# Antibody replacements against an archaeal integrase core domain protein

The target, an integrase core domain protein from Archaea: MRQDNLLCLKKRFKPLTTDSNHGLPIYPNLLKNTKITGLNQVWASDITYIQLQHEHIYLAVILDLFSRKCIGWELGRNMGSHLVMNALDKALESRWSESTRGIIHHSDQGIQYVSHDYVDCLKQHEILISMSRKGNPYDNAFAESFIKTLKVEKVYLNEYETFEDAYKNIWRFIEKVYNKKRLHSALDYRSPEQFEVEIALNTVA

The starting antibody Fv, numbered sequentially along each of VH and VL: VH: QVQLQESGPGLVKPSETLSLTCSISGVSVSKNLWSWIRQSPGKGLEWIGYIFRSEETSYNPSLKSRLTISVDTSKNQFSLKITSVTAADTAVYYCASSIYGSGPPLVYWGQGTPVTVSS VL: EIVLTQSPATLSVSPGGRASLSCRASQSIEDFLSWYQQKPGQAPRLVIYGASDLATDISPRFSGSRSGTDFNLTISRMQSGDFAVYFCQQDYSSVYTFGQGTKLEIK

A model of the two together, with the target as the first chain:
């Protein structure tokens, strides 16, 4: 029996959500040569943790950098490849009517984003793989800003008792608050959803 | 398309165990929230319980001591057991789902299966 | 336990009219309230979720609103297919509850 006071010491330690010391191949940063002029050109991904009463759970997110919309996300008890795979599947479902060829998927150098399953899935959809270098947070700043907003507005103000309780609250924040209502000055004070609707109307015309 | 179908015996003797299965197609049982709801004749809806992602359960407190909700991932099914049934357990039983990503709590419903508790 | 109290128990409305159904929660549930329609012999069907969001394939004649712990379902220009029993349901708690229902019938 471990007496090391799991109640105190482990609750104080924050889990590491990015492990870039894995020895697997990394990918170059493709964003410095890329101008974002439309939807489905660059998707940015990141992982964070969320504290429950007795455990940490993990959130993976994918944002479209043109619209700032969170187009895929997943919450899970494990920070393995399934977490990011499920978020990617949701992003693909969200964009089901569009070609995925040539989309740039940008992440940090975390082991999940270089896993065989994740890389194979991106390649199968002809999505290009881009990664930040250490010490260059600029390219992933929007995903980090999204995560900070979610934590301040939903996570830090609430103590979730169960995984389901956390899930429905985070779902509501992402889908009903952030995507639908959160205004961005960079989108001329439109929400991500409003911005994408206006793009679709202009494209059909 | 997501489809749910309840199955099980329509008649159960008092004091025995009611056992129902919900067969699922179009989505994995391991990824979503799955609920049982019942409706006694001429009455409203009573939520029985859910299982979330094959792991986390929540049960109606009035029934909790007699309930088990479980998952069979190999068959893509989830099930309900209620022990020590009485005539008060006579109802139409529904399985229902909250499929996250398409939004709301109970979007997909089975057609319902009547269960009568009688000697 | 979070109790949802619906009123009235029965509401009679002429075709083409407007119906307003009430659901009151025994405590704050934020916007975690859904409305379901149930016709005889059928399973319930989701109409409104998140207090005011329209479910897929539901006519915009249906609308939902919230004021504190009071929730309303409004149906404009009533059609024959709208006469049914309506239930509210909360998922604020991990223990879900339904209201007792309101029967909406032809006047």
């Amino acid at each position: 029996m471990r007496q090391d006071n799991l109640l105190c010491l482990k609750k104080r330690f924050k889990p590491l959500t990015t492990d870039s010391n894995h020895g697997l191949p990394i990918y170059p940063n493709l964003l410095k040569n890329t101008k974002i002029t439309g939807l489905n050109q660059v998707w940015a991904s990141d992982i964070t943790y969320i504290q429950l009463q007795h455990e940490h759970i993990y959130l993976a997110v994918i944002l479209d950098l043109f619209s700032r919309k969170c187009i895929g996300w997943e919450l899970g008890r494990n920070m393995g490849s399934h977490l990011v795979m499920n978020a990617l599947d949701k992003a693909l479902e969200s964009r089901w009517s569009e070609s995925t060829r040539g989309i740039i998927h940008h992440s940090d150098q975390g082991i999940q984003y270089v896993s065989h399953d994740y890389v194979d899935c991106l390649k199968q959809h002809e999505i290009l793989i881009s990664m930040s270098r250490k010490g260059n947070p600029y390219d992933n700043a929007f995903a980090e800003s999204f995560i900070k907003t979610l934590k301040v507005e939903k996570v830090y103000l609430n103590e979730y008792e169960t995984f389901e309780d956390a899930y429905k609250n985070i779902w509501r924040f992402i889908e009903k608050v952030y995507n639908k209502k959160r205004l961005h000055s960079a989108l001329d004070y439109r929400s991500p959803e409003q911005f994408e609707v206006e793009i679709a109307l202009n494209t059909v015309a | 398309q997501v489809q749910l179908q309840e199955s099980g015996p329509g008649l159960v003797k008092p004091s025995e165990t009611l056992s129902l299965t919900c067969s699922i197609s179009g989505v994995s049982v391991s990824k979503n929230l799955w609920s049982w709801i019942r409706q006694s004749p001429g009455k409203g809806l009573e939520w029985i319980g859910y299982i979330f992602r094959s792991e986390e359960t929540s049960y109606n407190p009035s029934l909790k001591s007699r309930l088990t909700i479980s998952v069979d991932t190999s068959k893509n099914q989830f099930s309900l057991k209620i022990t020590s049934v009485t005539a008060a357990d006579t109802a139409v039983y529904y399985c229902a789902s909250s499929i996250y990503g398409s939004g709301p709590p109970l979007v997909y419903w089975g057609q319902g299966t009547p269960v009568t508790v009688s000697s | 336990e979070i109790v949802l109290t619906q009123s009235p128990a029965t509401l009679s409305v002429s075709p083409g009219g407007r119906a307003s159904l009430s659901c009151r929660a025994s405590q704050s549930i934020e916007d975690f309230l859904s409305w379901y329609q149930q016709k005889p012999g059928q399973a319930p069907r989701l109409v409104i979720y998140g207090a005011s969001d329209l479910a897929t394939d539901i006519s915009p004649r249906f609308s939902g609103s919230r004021s504190g712990t009071d929730f309303n379902l409004t149906i404009s220009r009533m059609q024959s297919g709208d006469f049914a029993v309506y239930f509210c349901q909360q998922d604020y708690s991990s223990v879900y509850t339904f209201g007792q229902g309101t029967k909406l019938e032809i006047k």

All structures and binding changes here are computed predictions, not measurements.

## 1. VH F52D

What happens when aspartate replaces VH F52 in CDR-H2?

Result: The replacement is predicted to diminish binding sharply. The phenylalanine lies against target F163, E164 and Y167, whereas the mutant cannot be placed reliably on the target. Aspartate probably offers too little nonpolar surface and brings a negative charge close to target E164.

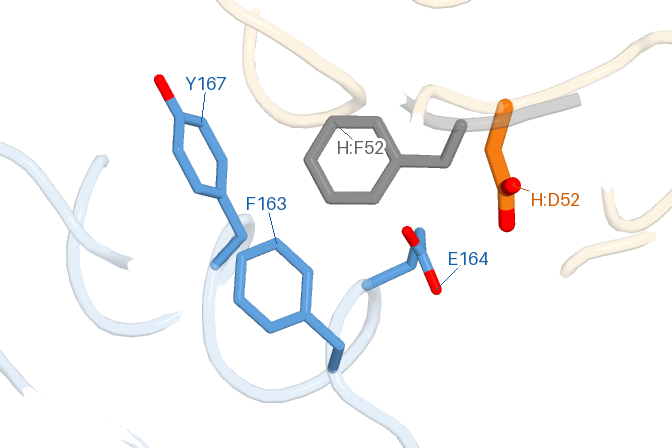
VH F52D with target F163, E164 and Y167, showing the old side chain in gray, the new one in orange and target residues in blue. The close-ups each come from a single predicted structure, whose polar contacts are dashed; a bond that most other predictions lack is treated as absent in the text.

## 2. VL F32L/G50T

How do leucine in CDR-L1 and threonine in CDR-L2 perform together?

Result: The modelled interaction gets weaker. VL F32 rests against target K168 and R172, but leucine keeps only R172. VL T50 reaches target W171 and K176, where glycine merely grazed R172.

The heavy chain's contacts shift too: VH R53 loses its hydrogen bond to target Y167, and VH Y100 leaves target W171 for K90. New contacts, including those of VH S102 and P104, apparently do not compensate. Neither replacement can be blamed individually.

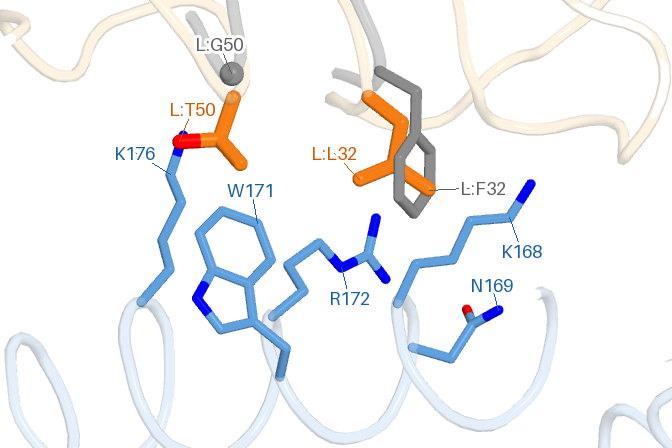
VL F32L/G50T with target K168, N169, W171, R172 and K176.

## 3. VL E30W

What does tryptophan do at this CDR-L1 position?

Result: Predicted affinity is much lower. VL E30 only brushes target K154, yet the mutant has no dependable bound arrangement. Lost charge attraction or added bulk could be responsible, but so faint a contact does not explain the size of the effect.

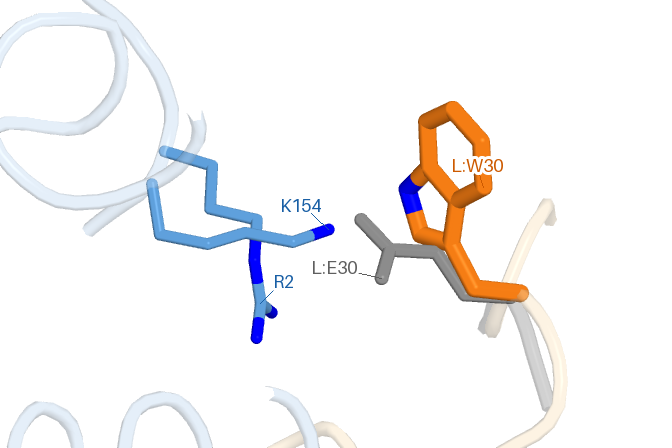
VL E30W with target R2 and K154.

## 4. VH E56Y

Can tyrosine stand in for this CDR-H2 glutamate?

Result: The calculation strongly disfavors it. VH E56 forms a salt bridge with target R77, lies against T162 and F163, and hydrogen bonds to the backbone of F163 and E164. With tyrosine, the position of the antibody becomes uncertain. A neutral ring seems a poor substitute for a carboxylate that can both pair with arginine and accept backbone hydrogen bonds.

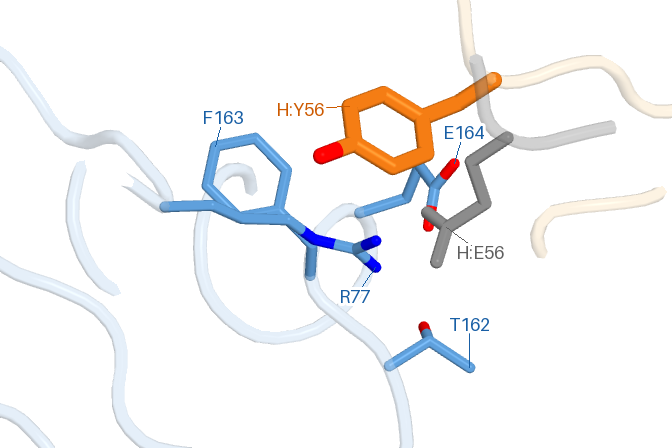
VH E56Y with target R77, T162, F163 and E164.

## 5. VH F52K

How does a positive charge fare at VH position 52?

Result: The predicted effect is strongly negative, and no reliable complex emerges. Lysine might in principle pair with target E164, but it lacks the flat face that phenylalanine presents to target F163 and Y167. Since both charges fare badly, loss of the ring is the likelier cause.

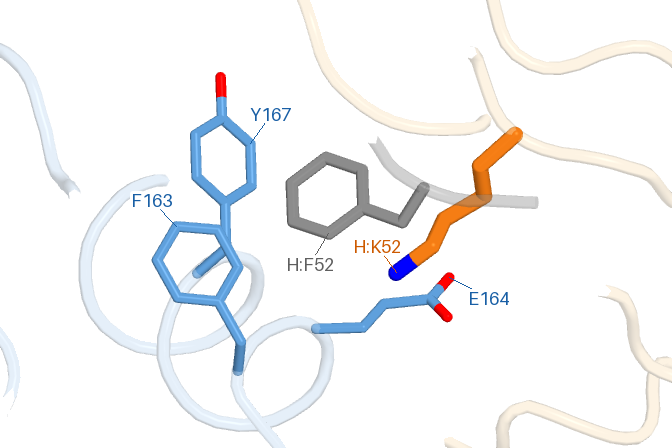
VH F52K with target F163, E164 and Y167.

## 6. VH S98R

What follows from placing arginine at the base of CDR-H3?

Result: This replacement is predicted to boost binding greatly. Serine makes no consistent contact, while arginine forms a salt bridge with target E164, plausibly because it supplies both reach and a complementary charge.

VH Y100 also gains a hydrogen bond to target E74. VH R53 loses its contacts with target Y167 but escapes the like charge of target K90, while VH E56 comes near another acid, target E55. The gain may therefore reflect a broader adjustment. This mutant becomes the parent sequence.

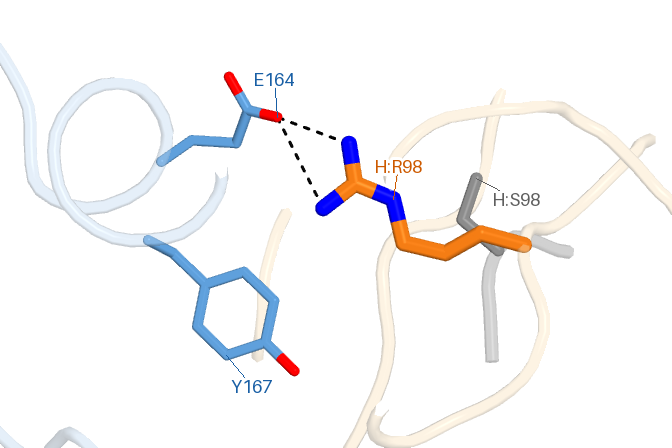
VH S98R with target E164 and Y167.

## 7. VH E56S

With VH R98 in place, what does a small polar residue do at VH position 56?

Result: The modelled interaction gets much weaker. Serine only grazes target R77, giving up the salt bridge and the contacts along target T162, F163 and E164. The hydrogen bond from VH Y100 to target E74 also disappears. Serine is probably too short, as well as uncharged, to do the glutamate's work.

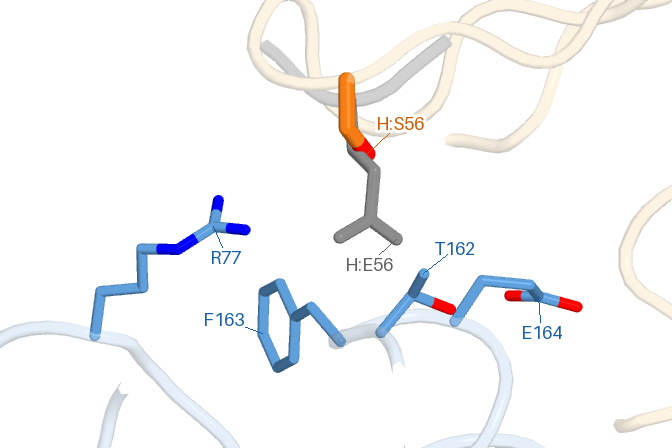
VH E56S with target R77, T162, F163 and E164.

## 8. VH E56A

What about alanine at the same position?

Result: Predicted affinity is far lower than for the parent sequence, and the model finds no convincing placement. A methyl group can neither pair with target R77 nor hydrogen bond to the target backbone, which likely accounts for the loss.

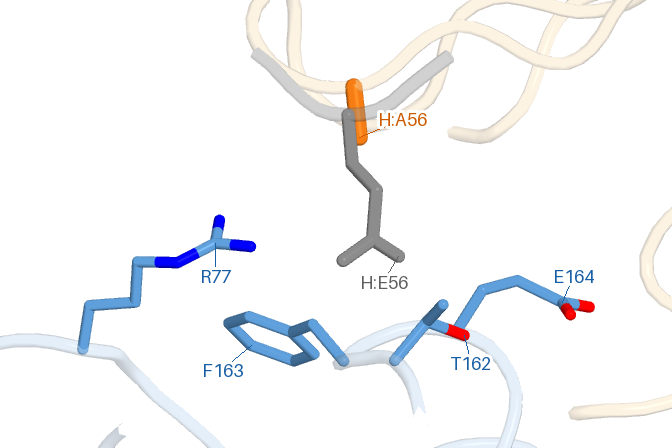
VH E56A with target R77, T162, F163 and E164.

## 9. VH F52M

Can methionine take the place of VH F52?

Result: The mutant is heavily disfavored by the calculation, with no trustworthy binding geometry. Methionine is nonpolar and similar in size to phenylalanine, so hydrophobicity alone appears insufficient. The patch around target F163 and Y167 seems to suit a rigid aromatic ring.

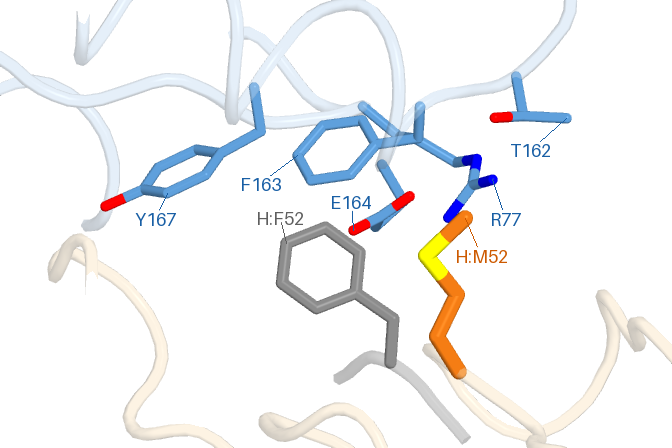
VH F52M with target R77, T162, F163, E164 and Y167.

## 10. VH G101D/S102F

What happens when two small CDR-H3 residues are enlarged together?

Result: The pair is predicted to diminish binding severely. Both original residues lightly touch target Y167 and W171, and VH G101 also skims target K90. The mutant's placement is unresolved. Crowding or the loss of glycine's backbone freedom could explain this, but the two replacements cannot be separated.

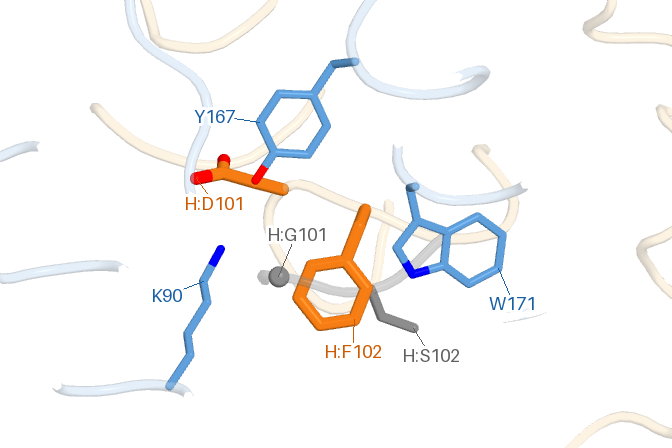
VH G101D/S102F with target K90, Y167 and W171.

## 11. VH E56L

How does leucine compare with glutamate at VH position 56?

Result: Its predicted effect is strongly negative. Leucine still leans on target F163, but loses the contact with T162, the R77 salt bridge and the backbone hydrogen bonds. Together with tyrosine, serine and alanine, it suggests that the carboxylate matters more than simply filling the space.

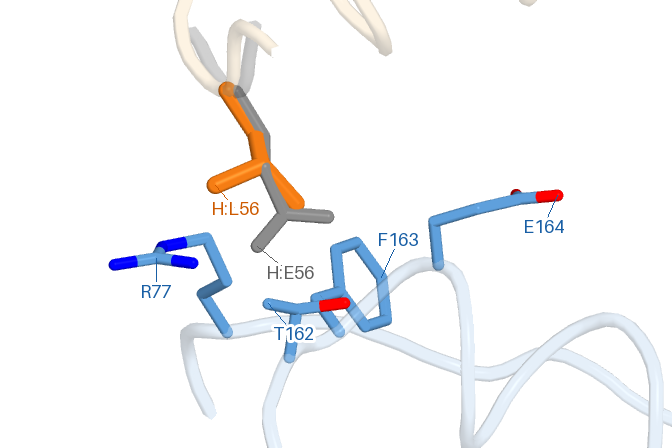
VH E56L with target R77, T162, F163 and E164.

## 12. VH L33G

What is the effect of removing this CDR-H1 side chain?

Result: Predicted affinity is lower. VH L33 sits against target E164, whereas glycine makes no lasting contact. Leucine probably helps enclose that glutamate, and glycine may also loosen the loop.

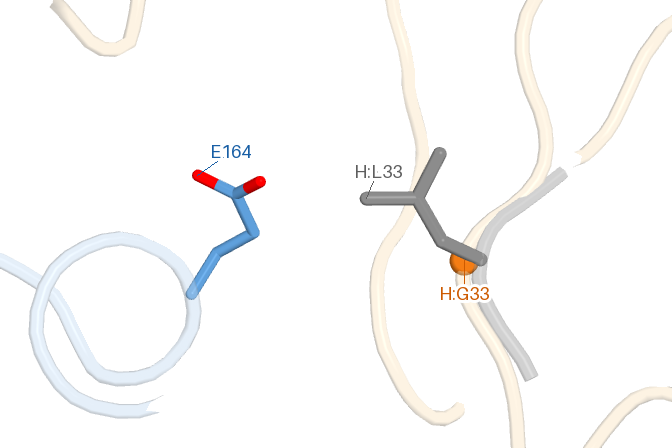
VH L33G with target E164.

## 13. VH F52N

How does a neutral polar residue behave at VH position 52?

Result: Asparagine is predicted to diminish binding greatly, again leaving the complex ill defined. Acidic, basic, nonpolar and neutral polar replacements have now fared alike. Their shared lack of a ring to set against target F163, E164 and Y167 is the simplest explanation.

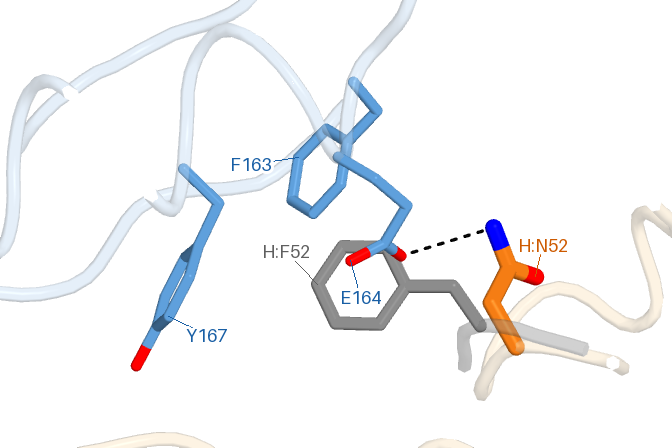
VH F52N with target F163, E164 and Y167.

## 14. VH P105L/VL Y92H

What comes of combining leucine in CDR-H3 with histidine in CDR-L3?

Result: The modelled interaction gets stronger. VH L105 nestles against target W171, where proline had no regular contact. VL H92 keeps the tyrosine's hydrogen bond to target K168, which uses the antibody backbone. VH Y100 now lies against target Y167, K168 and W171.

In exchange, VH R98 loses its salt bridge to target E164, VH Y100 its hydrogen bond to target E74, and VH P104 its close fit against target W171. Better nonpolar coverage may outweigh these losses, although neither replacement is tested alone. Both enter the parent sequence, alongside VH S98R.

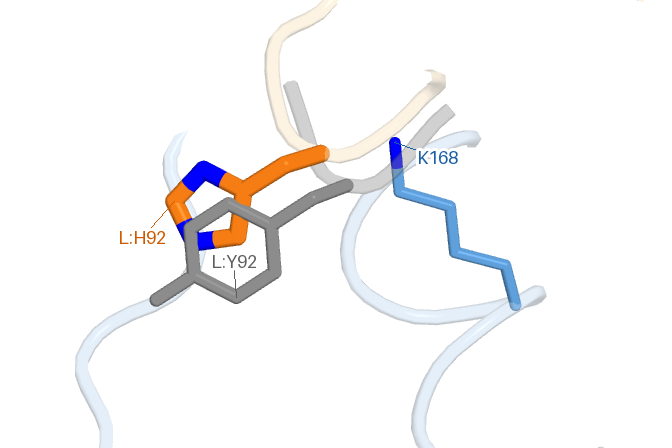
VL Y92H with target K168.

## 15. VH P104E

What does glutamate do next to VH L105?

Result: The calculation disfavors this mutant. Proline lightly touches target W171, while glutamate finds no steady partner. VH Y100 loses contact with target K168 and W171, and the VH G103 backbone loses its hydrogen bond to target E175.

The light chain gains polar contacts with target T162, K168 and K176, apparently without making up the difference. Proline may matter mainly by shaping CDR-H3.

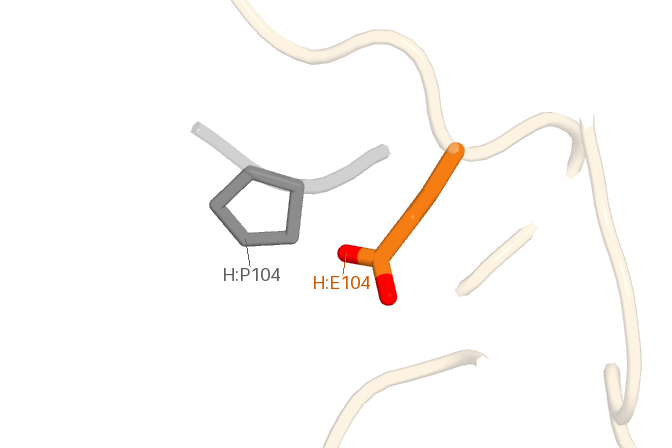
VH P104E, with the old antibody laid onto the new pose and no target residue close enough to be drawn.

## 16. VH K31R

Does exchanging one basic residue for another in CDR-H1 matter?

Result: Predicted affinity is essentially unchanged. Lysine and arginine both just skim target N86, consistent with a conservative change at the rim of the interface. A salt bridge appears between VL D53 and target K176 without a clear predicted benefit. The parent sequence keeps lysine.

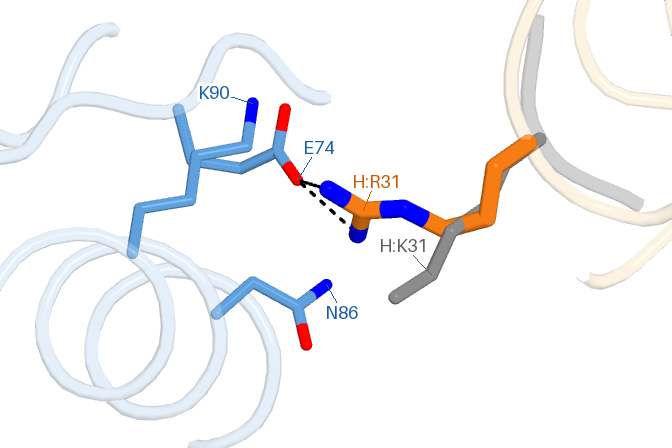
VH K31R with target E74, N86 and K90.

## 17. VH K31R/P104E

How do the previous two replacements behave together?

Result: The predicted effect is negative. VH R31 now forms a salt bridge with target E74, VH Y100 also engages E74, and the VH G101 backbone hydrogen bonds to target Y167. However, VH E104 again lacks a partner, and the same CDR-H3 contacts with target K168, W171 and E175 disappear. Given the single mutants, VH P104E is the likely cause, and neither replacement is retained.

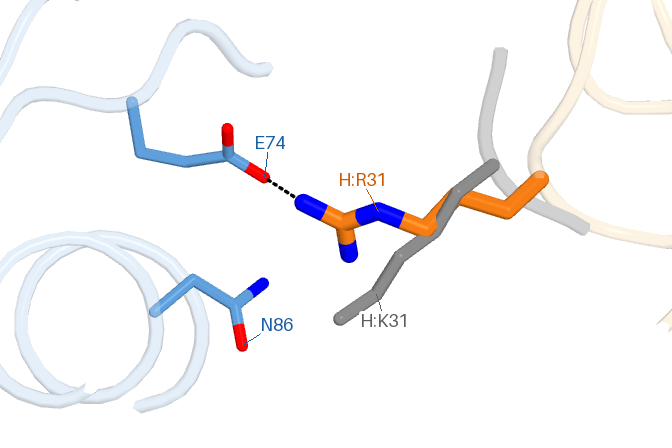
VH K31R in the double mutant, with target E74 and N86.

## The final design

The best design is mutant 14, carrying VH S98R/P105L and VL Y92H. Its predicted binding is far stronger than that of the starting antibody, and its interface is modelled with confidence.

Its sequence: VH: QVQLQESGPGLVKPSETLSLTCSISGVSVSKNLWSWIRQSPGKGLEWIGYIFRSEETSYNPSLKSRLTISVDTSKNQFSLKITSVTAADTAVYYCASRIYGSGPLLVYWGQGTPVTVSS VL: EIVLTQSPATLSVSPGGRASLSCRASQSIEDFLSWYQQKPGQAPRLVIYGASDLATDISPRFSGSRSGTDFNLTISRMQSGDFAVYFCQQDHSSVYTFGQGTKLEIK

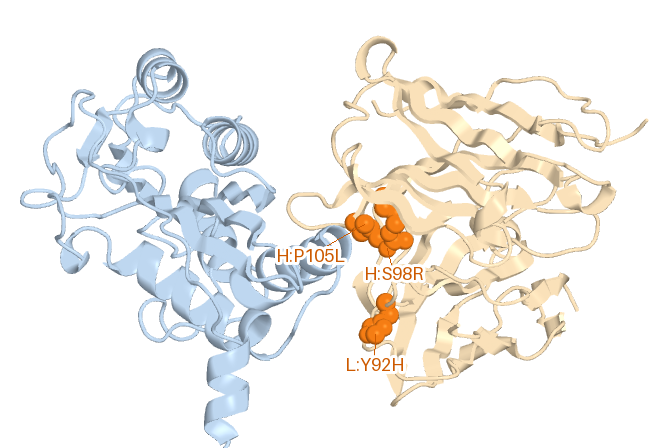
The whole final complex, with the target in pale blue, the antibody in pale orange and side chains that differ from the start as orange spheres.

## What does this target want from a binder?

The predictions most clearly favor two CDR-H2 residues: an aromatic ring at VH F52, against target F163, E164 and Y167, and a carboxylate at VH E56, serving target R77 and the nearby backbone. Beside them, VH R53 and VH E55 pair with target E74 and R77, respectively.

Around target E164, they favor the bulk of VH L33, with VH Y50 and VL Y96 supplying hydrogen bonds. Arginine is favored over serine at VH position 98, although its salt bridge is absent from the final model.

Target W171 appears to suit aromatic and aliphatic cover from VH Y100 and L105, in a loop that retains VH P104. On the light chain, VL F32 lies against target K168 and N169, VL D31 pairs with target R172, and VL Y49 meets target W171 and K176.

The predictions argue against removing the VH F52 ring, neutralizing VH E56, stripping VH L33 or putting glutamate at VH position 104. They also disfavor VL E30W and the pairs VH G101D/S102F and VL F32L/G50T. Overall, they favor added contacts that preserve the CDR-H2 anchors and the fit of CDR-H3 against target W171.